# Tuning a minibinder against a *Streptomyces* oxidase family protein

Our starting design was a helical minibinder of 72 residues, and it had no settled way of sitting on its target, a pyridoxamine 5'-phosphate oxidase family protein from *Streptomyces*. Every structure and every change in binding here came from computation, not measurement.

The target sequence: MYQNGAFRALDRQESLRLLAKAPVGRVVYTRQALPAVLPVNFSLDTDTSVLLCTSPDSDLVRAIDGGVVAFEADEFHAATRSGWSVVVTGRAAVVTDQAEHERLSRDGPTSWMPLPGAVFVRIESEIVTGRELDGARGYP

The starting binder: SSVEEKMEELGEEFGEKAYLQAAAVYQAGLLSDRIFAFFSGDEDEEEIEEEAEEFFEKAAELIRKNFEEENS

Each trial mutated the best binder so far, which we'll call the working design.

## Trial 1: Positions 47 and 54

Here we examined glutamate 47 to lysine and glutamate 54 to aspartate, both in the binder's third helix. Predicted binding was essentially unaffected. Reversing one charge and shortening another acidic side chain left the binder without a clear placement, and neither mutation was kept.

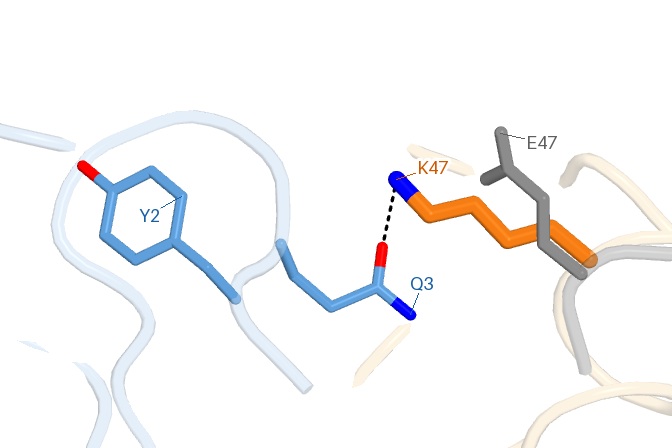
Glutamate 47 to lysine near target Tyr2 and Gln3, with the old side chain gray, the new one orange and target residues blue. These views use one predicted model apiece and draw its polar contacts as dashes; the discussion ignores those that don't recur across predictions.

## Trial 2: Positions 25 and 36

With valine 25 to alanine and phenylalanine 36 to asparagine, computed binding strength seemed lower than for the working design. Both removed hydrophobic surface from the second helix, which may have mattered, but there were no reliable contacts to confirm it.

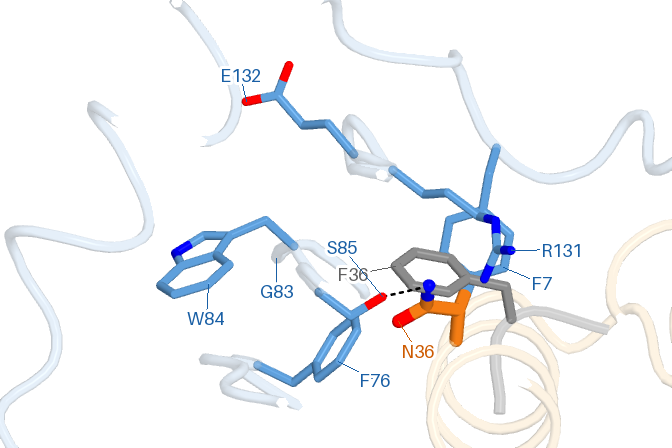
Phenylalanine 36 to asparagine, with target Phe7, Phe76, Trp84 and Arg131.

## Trial 3: Positions 51 and 55

If glutamate 51 to lysine and phenylalanine 55 to leucine went ahead, the working design was expected to be roughly matched. A reversed charge and a smaller hydrophobic residue on the third helix produced no definite interface, so both were set aside.

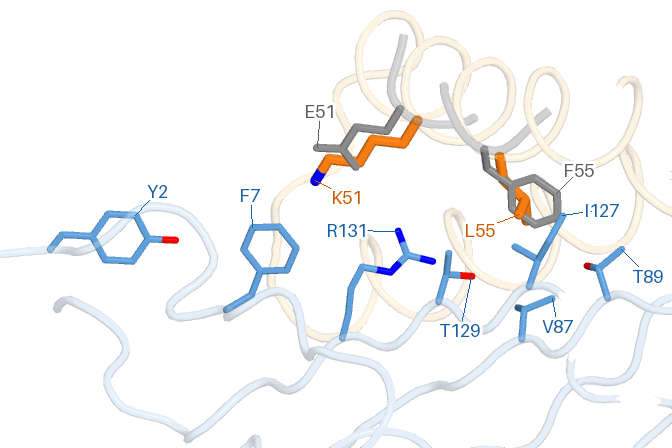
Glutamate 51 to lysine and phenylalanine 55 to leucine, with target Phe7, Ile127 and Arg131.

## Trial 4: Positions 25, 36 and 40

It was valine 25 to phenylalanine, phenylalanine 36 to glutamate and serine 40 to asparagine that came next: predicted binding worsened. Again a polar replacement for binder Phe36 accompanied a loss, although with several second-helix mutations and no trustworthy pose, the cause stayed open.

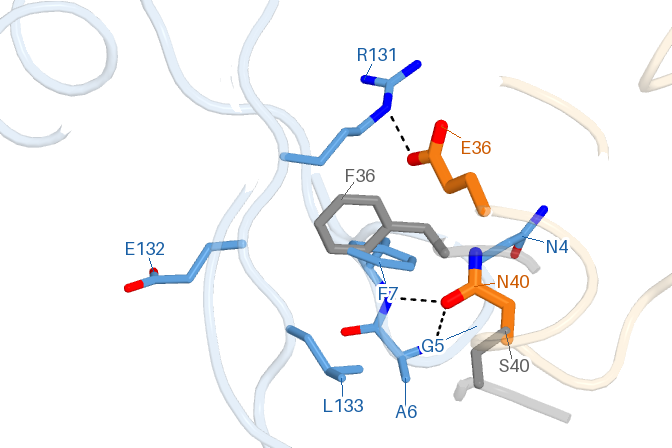
Phenylalanine 36 to glutamate and serine 40 to asparagine, with target Phe7, Arg131 and Leu133.

## Trial 5: Position 69

Here we looked at glutamate 69 to glutamine, near the end of the third helix. Modelled binding was about the same. The mutation removed a charge while preserving size, left the placement uncertain, and was not retained.

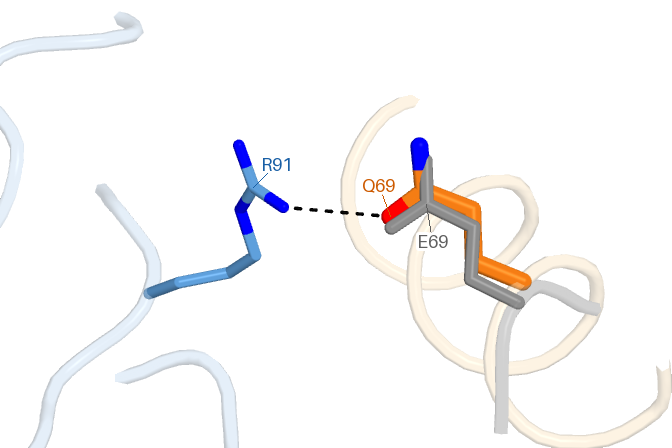
Glutamate 69 to glutamine, with target Arg91.

## Trial 6: Position 62

Predicted binding strength for the leucine 62 to alanine variant appeared lower than for the working design. Trimming this third-helix side chain may have cost useful hydrophobic bulk, but neither version docked convincingly enough to tell.

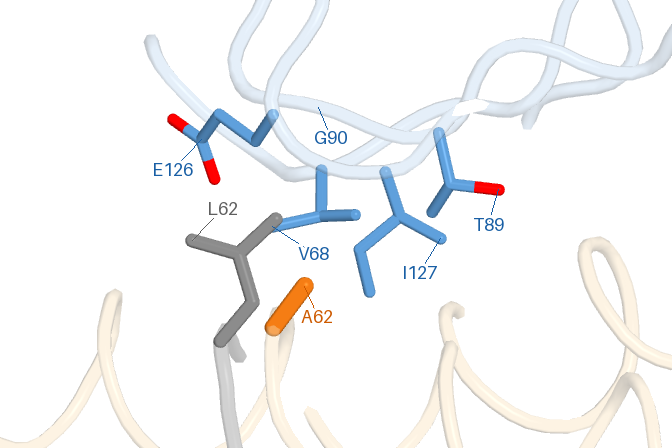
Leucine 62 to alanine, with target Val68, Thr89 and Ile127.

## Trial 7: Positions 33 and 55

If aspartate 33 to alanine and phenylalanine 55 to glutamate were made together, the variant was predicted to bind about as well as the working design. The second helix lost an acid and the third gained one, with the pose still unresolved. We stayed with the starting sequence.

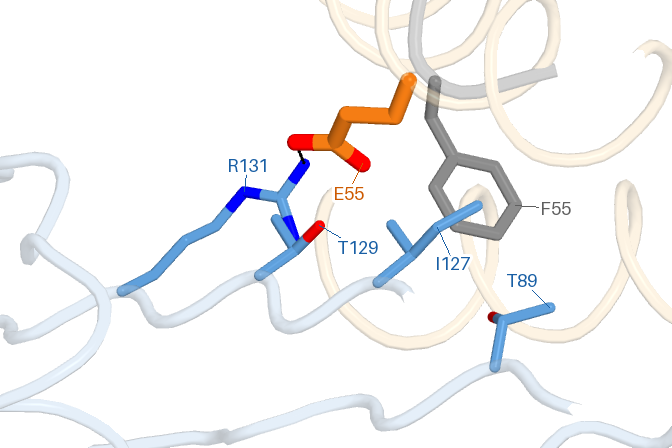
Phenylalanine 55 to glutamate, with target Thr89, Ile127, Thr129 and Arg131.

## Trial 8: Position 29

It was glycine 29 to phenylalanine, in the second helix, that we considered next: predicted binding improved. The binder now took up a definite position, with the new ring against Thr129 on a target strand. Glycine has no side chain and tends to destabilize helices, so phenylalanine plausibly supplied both contact surface and a steadier helix. It entered the working design.

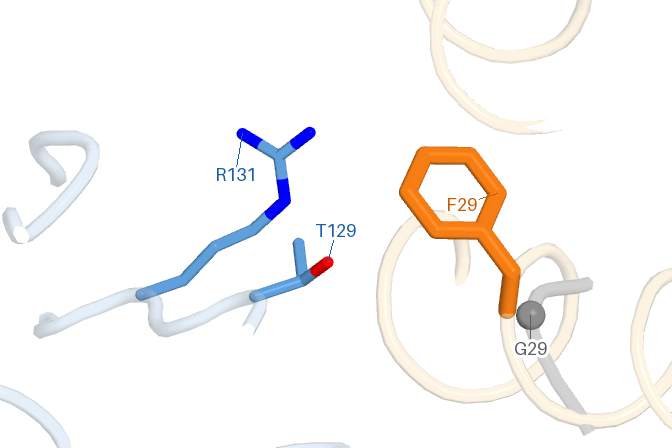
Glycine 29 to phenylalanine, with target Thr129 and Arg131.

## Trial 9: Positions 35 and 50

Here the mutations were isoleucine 35 to leucine and glutamate 50 to arginine. Computed binding was enhanced, and both were kept. On the second helix, Ile35 had only grazed target Phe76, whereas leucine, which branches farther from the backbone, rested against it. Position 50, on the third helix, made no lasting target contact either way. That made leucine the likelier contributor, though it was never tested alone.

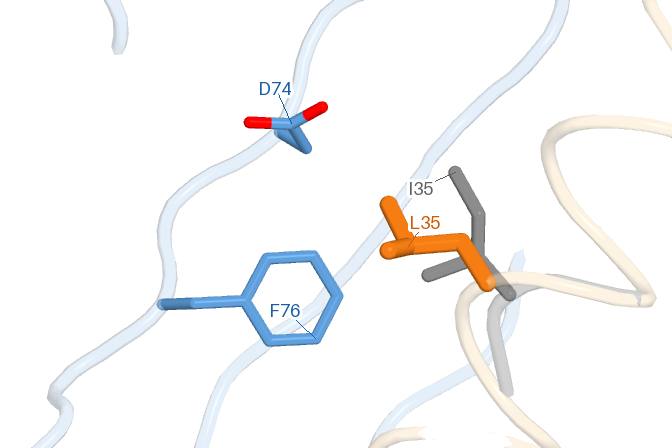
Isoleucine 35 to leucine, with target Asp74 and Phe76.

## Trial 10: Position 58

For lysine 58 to tyrosine, modelled binding strength seemed level with the working design. Both side chains reached from the third helix to lie against target Ile127, so the ring apparently offered little beyond lysine's hydrocarbon stem. Lysine stayed.

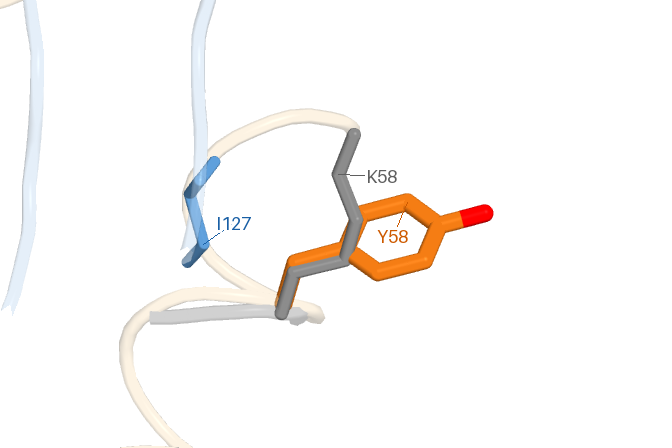
Lysine 58 to tyrosine, with target Ile127.

## Trial 11: Positions 20, 58 and 62

If leucine 20 to tryptophan, lysine 58 to threonine and leucine 62 to isoleucine went ahead, the working design was predicted to be by far the better binder. Leu20, on the second helix, had nestled against target Thr30 and Ala33, with a backbone hydrogen bond to Thr30. Binder Lys58 had met target Ile127, and binder Leu62 had met target Val68 and Glu126.

The variant no longer had a dependable pose. Tryptophan may have been too bulky, or the beta-branched replacements may have unsettled the third helix; the trial could not separate these.

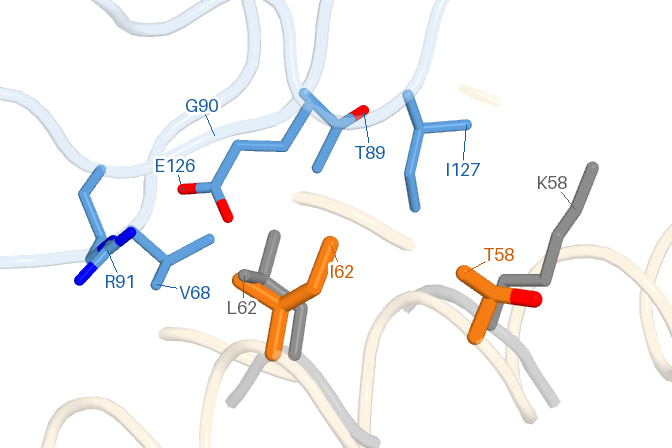
Leucine 62 to isoleucine and lysine 58 to threonine, with target Val68, Glu126 and Ile127.

## Trial 12: Position 55

It was phenylalanine 55 to aspartate whose consequences we followed here: computed binding improved, and the mutation was kept. The ring had leaned on target Thr89 and Ile127; aspartate instead touched Thr129 and formed a salt bridge with Arg131. Binder Ala24, Phe29 and Leu35 gained contacts with target Val28, Val87 and Asp74, respectively, while binder Val25 left target Val68.

The charge pairing probably helped in this setting. Glutamate here had brought no gain in trial 7, but it was longer, came with another mutation, and sat in a binder with no established pose.

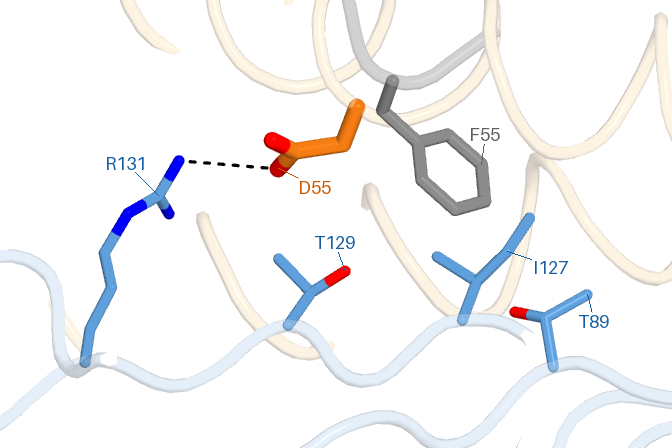
Phenylalanine 55 to aspartate, with target Thr89, Ile127, Thr129 and Arg131.

## Trial 13: Positions 39 and 66

Here we examined phenylalanine 39 to aspartate and asparagine 66 to aspartate. Predicted binding was greatly diminished. On the second helix, Phe39 had pressed against target Phe76, while aspartate merely brushed Arg81. On the third, position 66 gained a salt bridge with target Arg91 but lost its Val68 contact and its hydrogen bond to the Gly66 backbone. Binder Ala24 and Val25 also parted from target Val28 and Ala70. The new salt bridge apparently could not repay those losses.

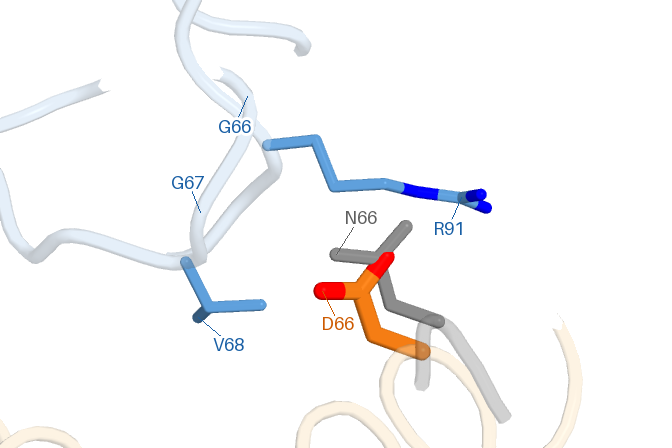
Asparagine 66 to aspartate, with target Gly66, Val68 and Arg91.

## Trial 14: Positions 40 and 66

With serine 40 to phenylalanine and asparagine 66 to glutamine, computed binding strength seemed far lower than for the working design. Position 40 exchanged target Tyr2 for Leu133 and a backbone hydrogen bond to Arg81. The longer amide at 66 left target Arg91, touched Gly67, and moved its hydrogen bond from the backbone of Gly66 to that of Val68.

Binder Gln21 and Ala24 lost their contacts with target Gly67 and Val28, binder Val25 moved from target Thr89 to Val68, and binder Ile48 reached target Phe7. Such scattered changes suggested a less favorable seating overall.

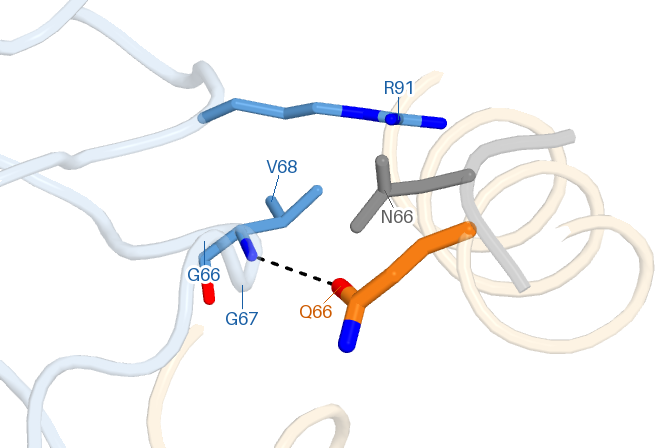
Asparagine 66 to glutamine, with target Gly66, Gly67, Val68 and Arg91.

## Trial 15: Position 36

If phenylalanine 36 to methionine went ahead, the working design was expected to be outperformed. Methionine gave up target Trp84 and Ser85 but held on to Phe7, Phe76, Arg131, Glu132 and Leu133, and binder Ser40 gained a backbone hydrogen bond to target Arg81. A flexible side chain may have fitted better while staying hydrophobic, unlike the earlier asparagine and glutamate. Methionine was carried forward.

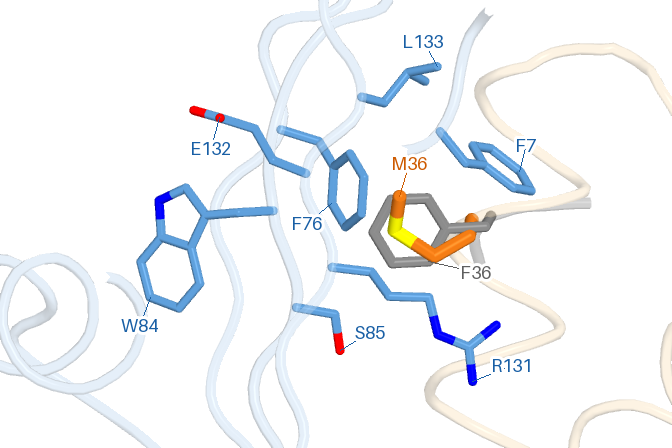
Phenylalanine 36 to methionine, with target Phe7, Phe76, Trp84 and Leu133.

## Trial 16: Position 62

It was leucine 62 to phenylalanine that came next: predicted binding held. The ring kept target Val68 and Glu126 but traded Thr89 and Ile127 for Gly90 and Arg91. Binder Gln21 and Ala59 gained contacts with target Val68 and Thr89, while binder Ser40 lost target Phe7 and binder Asn66 lost its hydrogen bond. The exchanges seemed to cancel, and leucine stayed.

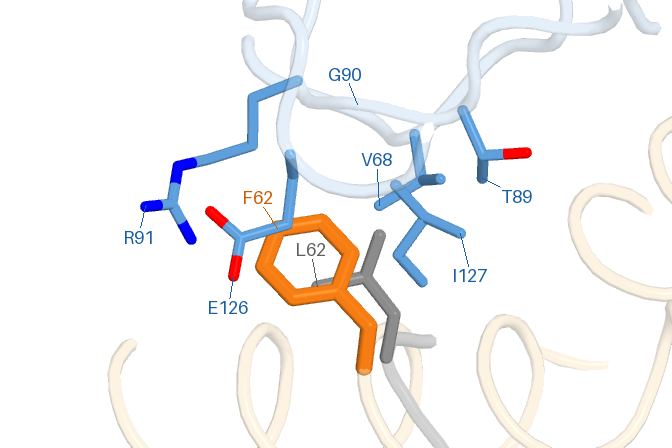
Leucine 62 to phenylalanine, with target Val68, Thr89, Arg91 and Glu126.

## Trial 17: Positions 39 and 58

Here we took phenylalanine 39 to tyrosine together with lysine 58 to glutamate. Modelled binding was enhanced, and both were adopted. Tyrosine preserved the contact with target Phe76 and the backbone hydrogen bond to Arg81. Glutamate settled against target Ile127, which lysine by then only skimmed, and binder Leu31 picked up target Glu72. Closer packing may explain the gain, but neither mutation could claim it alone.

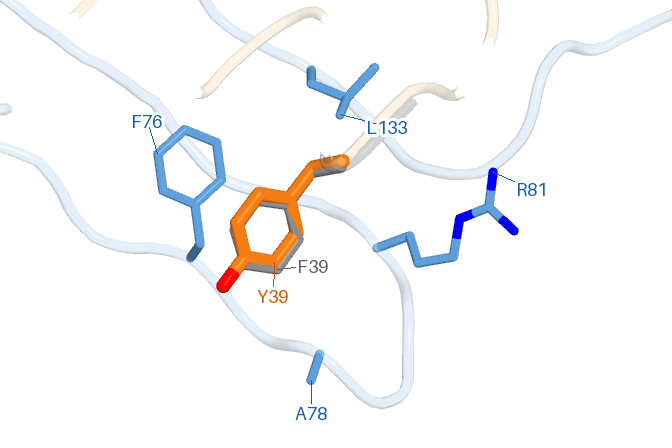
Phenylalanine 39 to tyrosine, with target Phe76, Ala78 and Arg81.

## Trial 18: Positions 33, 51 and 66

For aspartate 33 to alanine, glutamate 51 to leucine and asparagine 66 to histidine, predicted binding strength seemed higher than for the working design. All three were kept. Alanine surrendered a salt bridge with target Arg131, but binder Glu54 formed one. Leucine lay against target Phe7, a natural hydrophobic partner that glutamate had scarcely reached. Histidine stayed against target Val68 and Arg91, without the hydrogen bond to Gly66.

Elsewhere, binder Leu35 gained contact with target Asp74, binder Tyr39 lost its backbone hydrogen bond, and binder Leu62 left target Val68. The benefit could be assigned only to the combination.

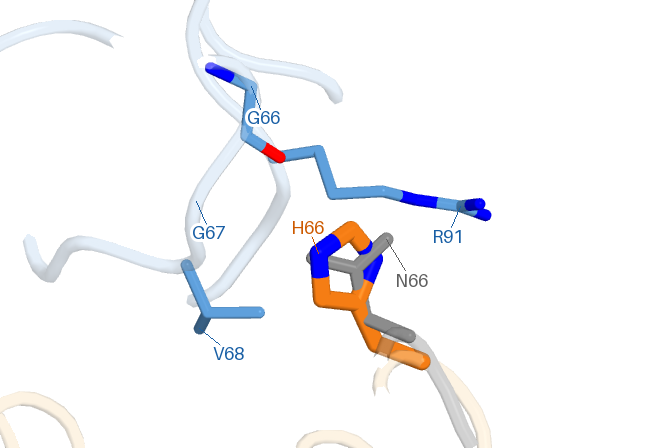
Asparagine 66 to histidine, with target Gly66, Val68 and Arg91.

## Trial 19: Position 21

If glutamine 21 to leucine went ahead, the working design was predicted to remain much the better binder. From the second helix, glutamine had touched target Gly67 and Val68 and hydrogen-bonded to the Val68 backbone. Leucine still touched Val68 but could not make that bond. Although binder Ala24 gained target Pro35, binder Lys17 lost its salt bridge with target Asp65, and binder Leu20 lost its hold on target Thr30. The amide probably anchored this end of the helix, and glutamine stayed.

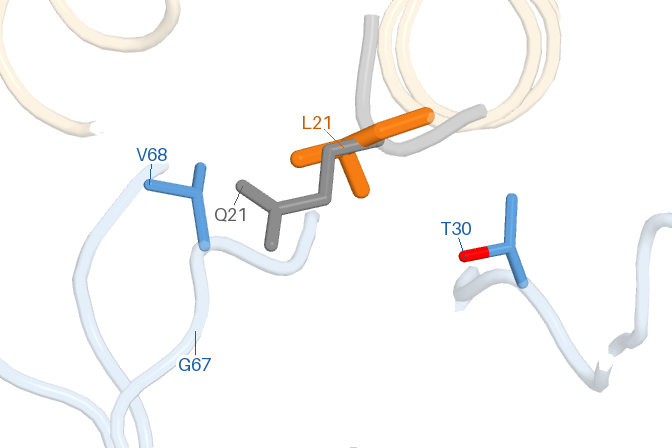
Glutamine 21 to leucine, with target Thr30, Gly67 and Val68.

## What this target wants from a binder

The best design emerged from trial 18, with a confidently modelled interface and predicted binding far better than at the start.

Its sequence: SSVEEKMEELGEEFGEKAYLQAAAVYQAFLLSARLMAFYSGDEDEEEIERLAEEDFEEAAELIRKHFEEENS

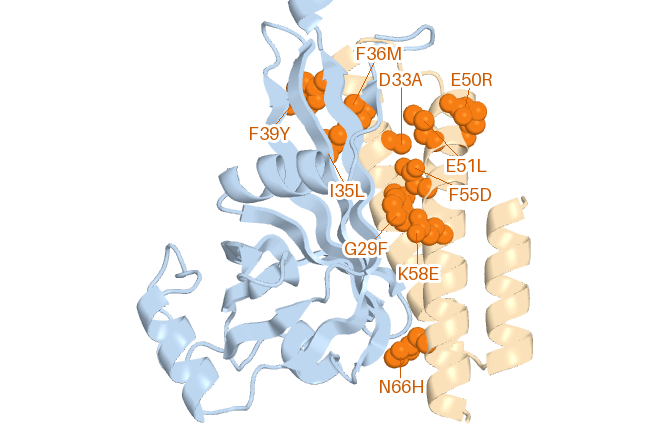
The final complex, with the target pale blue, the binder pale orange and side chains that differ from the start as orange spheres.

The binder's second and third helices lay across a target surface made mostly of strands. On the second helix, the predictions favored glutamine at 21 to bond with the target backbone, phenylalanine at 29 against target Val87 and Thr129, and methionine at 36 against target Phe7 and Phe76. Leucine at 35 and an aromatic ring at 39, supported only by combined mutations, also covered target Phe76.

On the third helix, they favored aspartate at 55, joined by Glu54 in pairing with target Arg131, and leucine or phenylalanine at 62. Leucine at 51, glutamate at 58 and histidine at 66 belonged to favorable combinations.

The predictions argued against leucine at 21, glycine at 29 and alanine at 62. More tentatively, because these came in groups, they discouraged polar residues at 36, aspartate at 39, large rings at 20 or 40, beta-branching at 58 or 62, and aspartate or glutamine at 66. Overall, they favored well-fitted hydrophobic side chains over the target's aromatic patch, with polar groups placed where its backbone or Arg131 could answer them.